The target is large ribosomal subunit protein eL14 from Sulfolobus acidocaldarius: MPAIEIGRICVKTRGREAGKKCVIVDIIDSNFVLVTGPKEINGVKRRRVNILHIEPTDKKVEINKGATDQEVKQAIEQSGLTDFIKEAVKPKIPVI

The starting antibody Fv, with each chain numbered sequentially and prefixed H: (heavy) or L: (light), is: VH: EVTLKESGPALVKPTQTLTLTCTFSGFSLKTNSDGVGWIRQPPGKALEWLANIYGDIYEDYNPSLKNRLTISKDTSKNQVVLTMTNMDPVDTATYYCARIKGTTFDVWGQGTMVTVSS VL: DIQMTQSPSSLSASVGDRVTITCLASEDIRLPAAWYQQKPGKAPKLLIYANDKLQSGVPSRFSGSGSGTDYTLTISSLQPEDFATYYCQQEDDDVWTFGGGTKVEIK

The predicted pose of the binder on its target:
């Protein structure tokens, strides 16, 4: 299984943004990560997200902890993953 | 020691804009994990969340009130400001500010009562 | 957005009784819950965070649990100072939601 780590591309599984992808930019604590789409790429805002409400993909970008939305955008573009990030996934039922 | 205190008018007329200030000490909004939220409570009624602001200058609003609310901060003064437009008598409540830790409000101010009446 | 249905809305119990308050989430999404105590004329006080973690300074007679959509606050041996209203709370998709409250009256 892909790891929850800085630079990991994940799918949000809850809320209005369910099915949209995001990049982990910081690990806040055992329950929360900071993620961004960034907004400019797919509309996903930079926000705290509960780890239970994301699913990691097998794709990752190279960024430092706390990377800005512009740095994340550049990393996505350099990795050729812009279309992957923009492509939404059908939301899954949360795991118990 | 973490403390928060609400200040603002006790009486507001219908249609006016309410501005409340939360002055806090013992923590900082310079980092991204802490925040300040506003919660109100009409007399004899349940708690209602209004808005949050965090160290990264990002805000969340109660969706039912989002068109009426603005939250901002002044980090140099350790203050958070809530503005609520078009006040109505149903908005009469005690307004609290509270520190956000994770997904909870772990320290609360004493609250300030705001009456909306003509 | 998650709706929190809290029950009962009020209860009366004797000192020493075991009291259980339930909060029902509208969806089964395994959200962490928090519980607050509010005494008349006072601000709320955090009791329980992350379903079952006791906030510092809270007596051990308070406990919390969560299962599926059901979240509970238990007072194992009710004391006179526990007369208060209790609220559950969750956060989902940056929307913070409180339950309707449970007023606990001591007989």
């Amino acid at each position: 299984m892909p790891a929850i780590e800085i630079g990991r591309i994940c799918v949000k599984t809850r809320g209005r943004e369910a099915g949209k992808k995001c990049v982990i930019v910081d690990i806040i604590d055992s329950n929360f990560v900071l993620v961004t789409g960034p907004k400019e790429i797919n509309g996903v805002k930079r926000r705290r997200v509960n780890i239970l409400h994301i699913e990691p993909t097998d794709k990752k970008v190279e960024i430092n902890k706390g990377a800005t939305d512009q740095e994340v955008k550049q990393a996505i573009e350099q990795s050729g993953l812009t279309d992957f990030i923009k492509e939404a996934v059908k939301p899954k039922i949360p795991v118990i | 020691e973490v403390t928060l205190k609400e200040s603002g008018p006790a009486l507001v007329k219908p249609t006016q804009t309410l501005t409340l200030t939360c002055t806090f000490s013992g923590f900082s909004l310079k980092t991204n994990s802490d925040g300040v939220g506003w919660i109100r409570q009409p007399p004899g009624k349940a708690l209602e969340w209004l808005a949050n602001i965090y160290g990264d200058i990002y805000e969340d609003y109660n969706p039912s009130l989002k068109n009426r609310l603005t939250i901002s901060k002044d980090t140099s003064k350790n203050q958070v400001v809530l503005t609520m437009t078009n006040m109505d008598p149903v908005d009469t409540a005690t307004y609290y500010c509270a520190r956000i830790k994770g997904t909870t409000f772990d320290v609360w101010g004493q609250g300030t009562m705001v009456t909306v009446s003509s | 957005d998650i709706q929190m249905t809290q029950s009962p809305s009020s209860l009366s119990a004797s000192v020493g009784d075991r009291v259980t308050i339930t909060c029902l989430a509208s969806e089964d999404i395994r959200l962490p819950a928090a519980w607050y105590q509010q005494k008349p004329g006072k601000a709320p006080k955090l009791l329980i965070y992350a379903n079952d973690k006791l906030q510092s300074g809270v007596p051990s007679r308070f406990s919390g649990s969560g299962s599926g959509t059901d979240y509970t606050l238990t007072i194992s041996s009710l004391q006179p100072e526990d007369f208060a209203t209790y609220y559950c709370q969750q956060e989902d998709d940056d929307v913070w939601t409180f339950g309707g409250g449970t007023k606990v009256e001591i007989k």

All structures and binding outcomes here come from computation, not from measurement.

The first mutant, H:D60Y, is predicted to diminish binding. In the starting design, which serves as the baseline, this CDR-H2 aspartate forms a salt bridge with the target's R47 (target residues carry no prefix). Tyrosine cannot supply that negative charge, a likely reason for the loss, although the mutant's placement is too uncertain to show what the ring does.

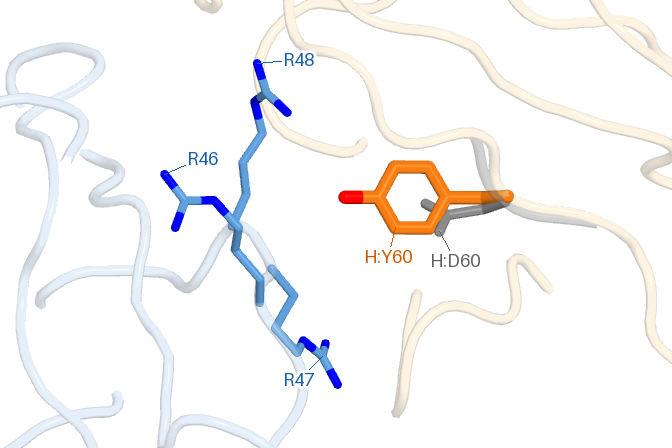
H:D60Y is shown with the old side chain in gray, the new one in orange and target residues R46, R47 and R48 in blue. Here and below, any dashes link polar atoms that lie close in one sampled model; the description keeps to bonds found in a majority of the models.

H:Y58L brings a large predicted gain and becomes the baseline. The CDR-H2 tyrosine lay against R47 and hydrogen-bonded to the backbone of R48, whereas leucine nestles against L34, R46 and R48. A compact hydrocarbon plausibly suits a patch made of leucine and the aliphatic stems of arginines. The binder also shifts: L:I29 moves from R14 to G15, with which it forms a backbone-to-backbone hydrogen bond, and the backbone of L:R30 bonds to R14. The H:Y54 hydrogen bond to R48 and the L:E27 salt bridge to R14 disappear. Some of the gain may therefore come from reseating the whole Fv.

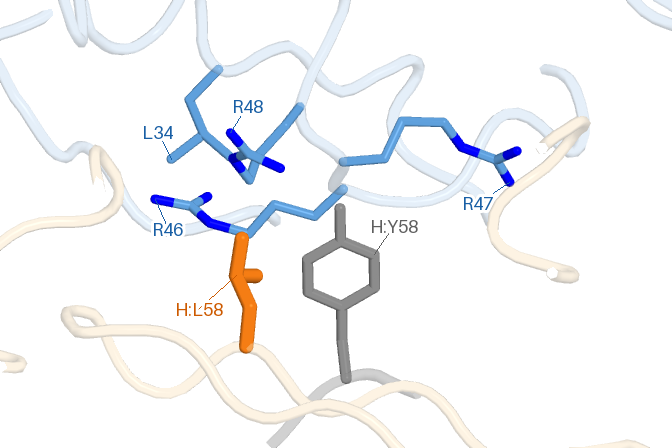
H:Y58L is shown with target residues L34, R46, R47 and R48.

L:D93Q scores about level with the baseline and is not kept. This CDR-L3 aspartate has mixed surroundings, forming a salt bridge with R47 while sitting near the negatively charged E17. Glutamine still touches both, hydrogen-bonding to E17 and, through its backbone, to R47. Removing a repulsion and an attraction together may simply cancel out.

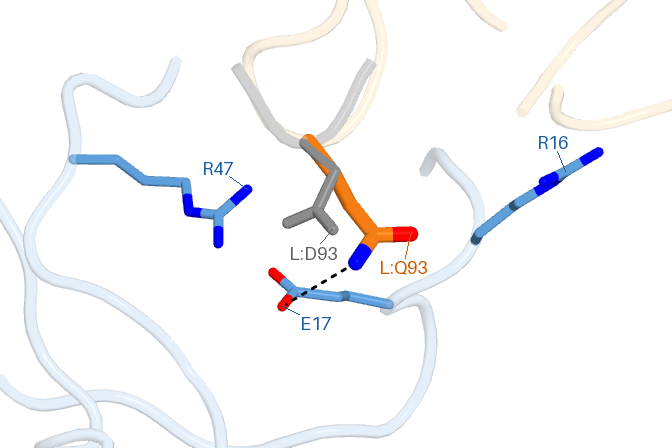
L:D93Q is shown with target residues R16, E17 and R47.

L:L31W is predicted to be very harmful. The CDR-L1 leucine rests on R14 and G15, in the target loop that its neighbors hold by hydrogen bonds. No reliable arrangement emerges with tryptophan, perhaps because its double ring is too large for such a close approach.

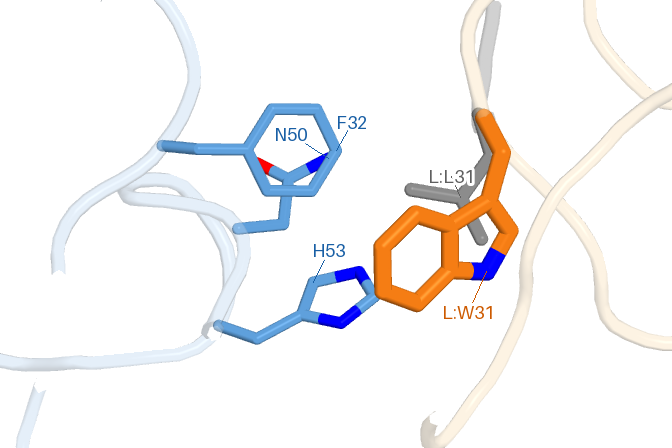
L:L31W is shown with target residues F32, N50 and H53.

With L:D92S comes a large predicted loss. The CDR-L3 aspartate sits against G15 and R16 and hydrogen-bonds to the R16 backbone. Serine is shorter and uncharged, so it may be unable to maintain that bond, but the mutant complex is too poorly defined to confirm this.

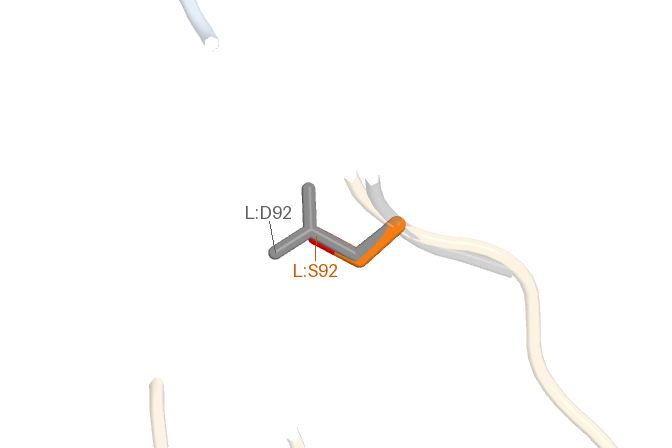
L:D92S is shown in close-up, with no target residue near enough to be drawn.

The L:P32L mutant scores far below the baseline. The proline touches H53, and the leucine version cannot be placed dependably on the target. Because proline restricts its own backbone, replacing it could disturb the shape of CDR-L1 as well as this contact.

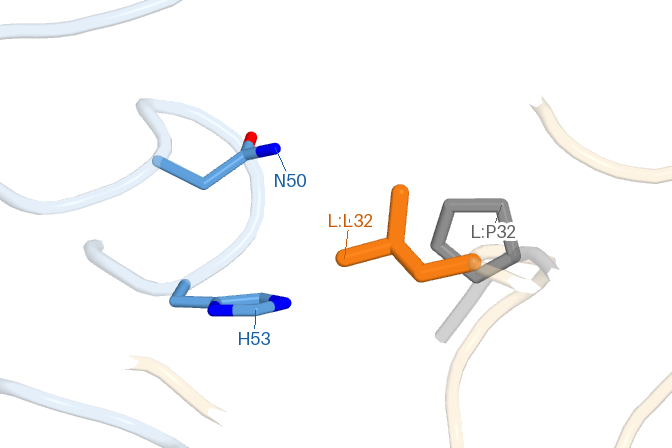
L:P32L is shown with target residues N50 and H53.

L:R30G is predicted to be harmless but no improvement, so arginine stays. This CDR-L1 side chain hydrogen-bonds to the T13 backbone and leans on R14, at the price of bringing positive charges together. Glycine retains only the bond from its own backbone to R14. Relief from repulsion may offset the lost contacts.

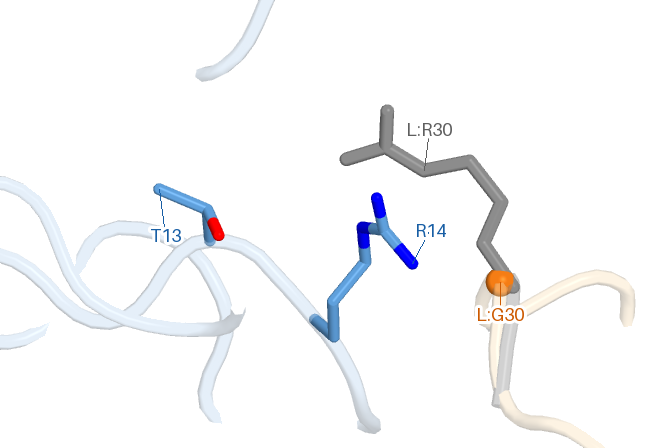
L:R30G is shown with target residues T13 and R14.

H:S33Y is predicted to diminish binding sharply. The CDR-H1 serine only grazes I28, D29 and R48, and the tyrosine mutant yields no trustworthy binding geometry. Crowding is one possible cause, since a residue that makes little contact does not necessarily have room to grow.

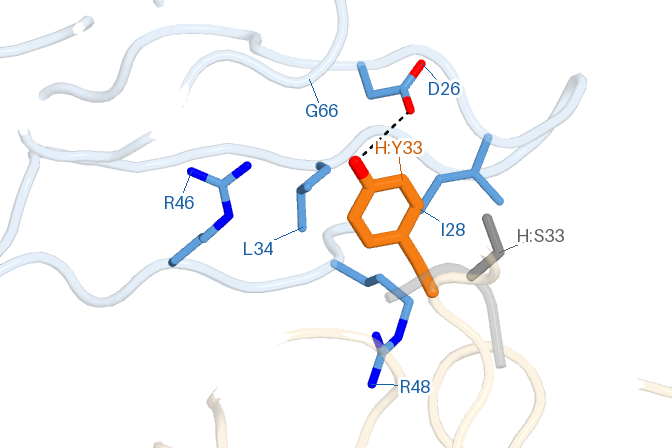
H:S33Y is shown with target residues including I28, L34, R46 and R48.

For H:L58F, the result is a large predicted loss. Phenylalanine contacts R46 and R47, giving up leucine's hold on L34 and R48. The binder moves, breaking the backbone hydrogen bonds from H:G102 to R48 and from L:I29 to G15, and bringing H:K66 near the similarly charged K45. Both aromatic residues tried at H:58 fare much worse than leucine, which suggests that shape matters here beyond hydrophobicity alone.

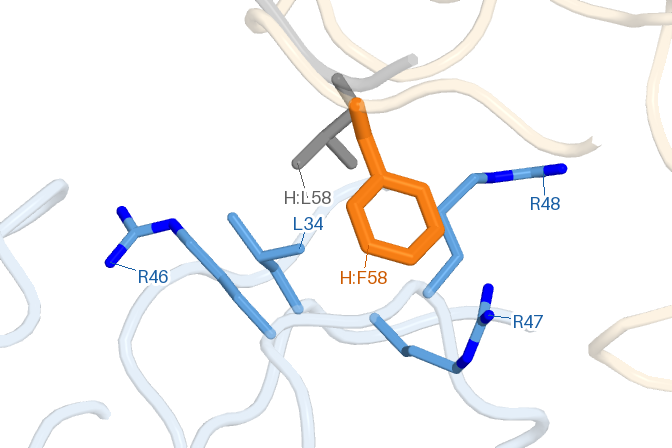
H:L58F is shown with target residues L34, R46, R47 and R48.

H:Y54F is predicted to boost binding, and it joins H:Y58L in the baseline. Either ring at this CDR-H2 position lies against R48, so the contacts do not explain the difference. However, the tyrosine's hydrogen bond to R48 was lost with H:Y58L. Removing a hydroxyl that has no partner on the target might lower the cost of burying the ring.

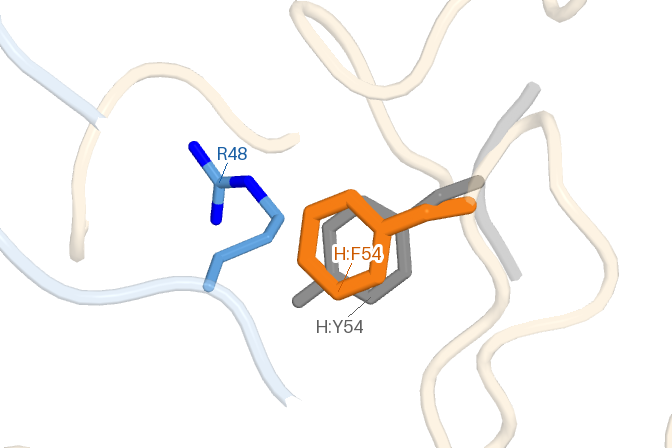
H:Y54F is shown with target residue R48.

L:D94G scores above the baseline and is carried forward as well. The CDR-L3 aspartate forms salt bridges with K45 and R47, while glycine merely brushes R47, so the contacts alone would suggest the opposite result. Glycine may let the loop adopt a more comfortable conformation, and salt bridges can contribute little once the cost of stripping water from their charges is paid.

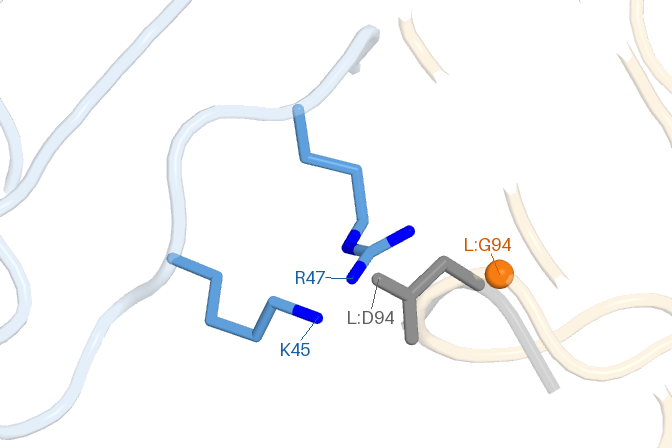
L:D94G is shown with target residues K45 and R47.

H:G102F is predicted to be strongly harmful. Phenylalanine preserves the backbone hydrogen bond that this CDR-H3 glycine makes to R48 and adds contacts with N31 and F32. Nothing in those changes accounts for the loss. Strain in the loop is a possibility, since glycine can take backbone angles that other residues find costly.

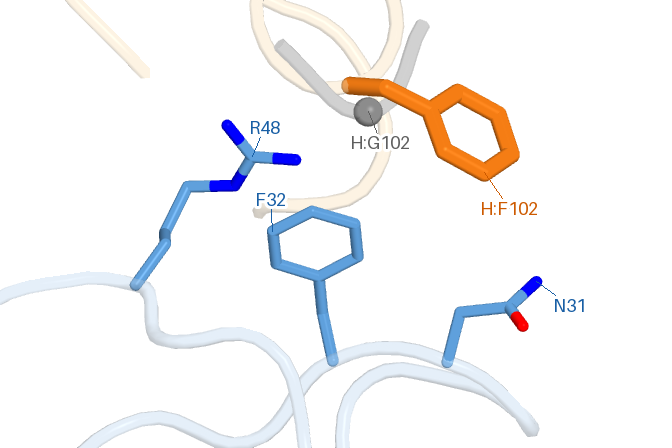
H:G102F is shown with target residues N31, F32 and R48.

Tried on the updated baseline, L:P32L again gives a large predicted loss. Proline still meets H53, and leucine again leaves the complex without a well-defined arrangement. The preference for proline over leucine thus survives the mutations at H:54 and L:94.

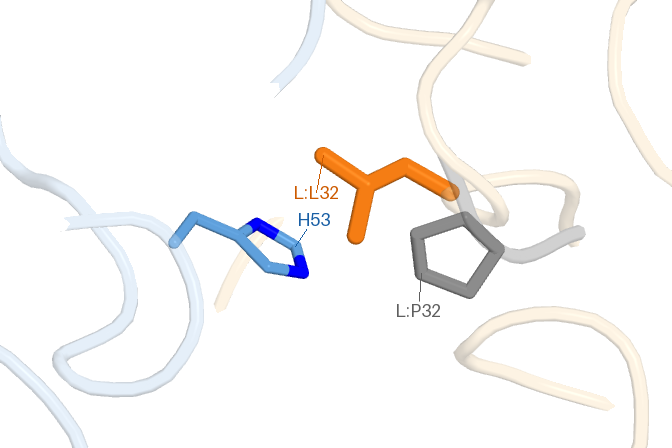
L:P32L is shown with target residue H53.

L:R30G, also repeated, is now a probable predicted loss and is not adopted. In this baseline the arginine lacks its bond to T13 but still lies along R14, and glycine again keeps just the backbone hydrogen bond. The packing may be worth something despite the like charges, though the contacts do not show why the balance would differ from before.

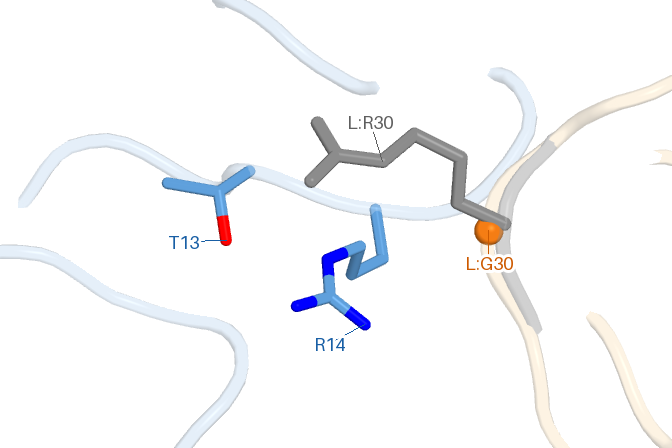
L:R30G is shown with target residues T13 and R14.

L:R30I scores far below the baseline. Isoleucine removes the charge repulsion and touches R14, H53 and P94, but it loses the backbone hydrogen bond to R14 that both arginine and glycine maintain. Although new contacts form elsewhere, the L:I29 backbone bond to G15, the L:E27 salt bridge to R16 and the H:L58 contact with R48 also vanish. Isoleucine branches close to the main chain and may keep CDR-L1 from lining up with the target loop.

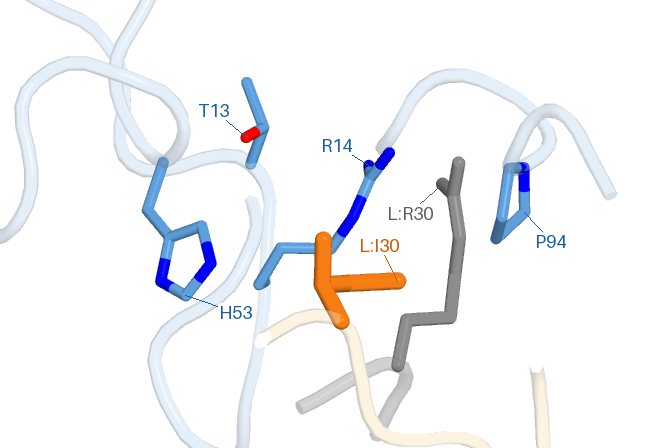
L:R30I is shown with target residues T13, R14, H53 and P94.

H:S33E is predicted to be harmful. Where serine made only glancing contact, glutamate puts a negative charge near D29. Light-chain contacts also rearrange, with L:D1 replacing L:E27 as the salt-bridge partner of R16. Repulsion probably contributes, but uncharged tyrosine also lost ground here, so size may be a shared problem.

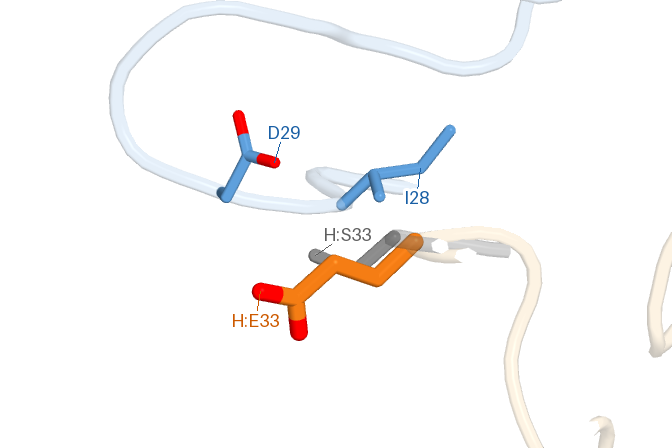
H:S33E is shown with target residues I28 and D29.

The best design overall carries H:Y58L, H:Y54F and L:D94G. It scores far above the starting design, and its interface is predicted with moderate confidence.

Its sequence is: VH: EVTLKESGPALVKPTQTLTLTCTFSGFSLKTNSDGVGWIRQPPGKALEWLANIFGDILEDYNPSLKNRLTISKDTSKNQVVLTMTNMDPVDTATYYCARIKGTTFDVWGQGTMVTVSS VL: DIQMTQSPSSLSASVGDRVTITCLASEDIRLPAAWYQQKPGKAPKLLIYANDKLQSGVPSRFSGSGSGTDYTLTISSLQPEDFATYYCQQEDDGVWTFGGGTKVEIK

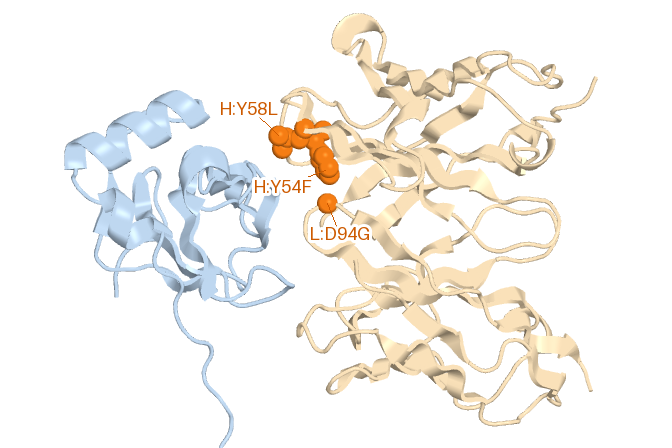
The whole final complex is shown with the target in pale blue, the binder in pale orange and the side chains that differ from the start as orange spheres.

The predictions favor a binder that holds two parts of this target. The heavy chain covers the strand surface around L34, R47 and R48. There the preferred side chains are leucine at H:58 against L34 and R48, phenylalanine at H:54 against R48, and aspartate at H:60 paired with R47. Small residues are favored at H:33 and H:102. The backbones of H:N32 and H:G102 hydrogen-bond to R48, and H:T103 rests on F32, though H:32 and H:103 were never varied.

The light chain holds the loop from R14 to E17, along with H53. The favored arrangement preserves hydrogen bonds from the L:I29 backbone to G15, from the L:R30 backbone to R14, and from L:D92 to the R16 backbone. It keeps leucine at L:31, proline at L:32 and probably arginine at L:30. Glycine is preferred to aspartate at L:94, while L:93 tolerates either aspartate or glutamine.

The predictions disfavor aromatic rings at H:33, H:58, H:60, H:102 and L:31, an acid facing D29, isoleucine at L:30, leucine at L:32 and serine at L:92. Although the site is rich in arginine, not every salt bridge to it is predicted to help, and a close fit that preserves the backbone hydrogen bonds appears more valuable than added bulk.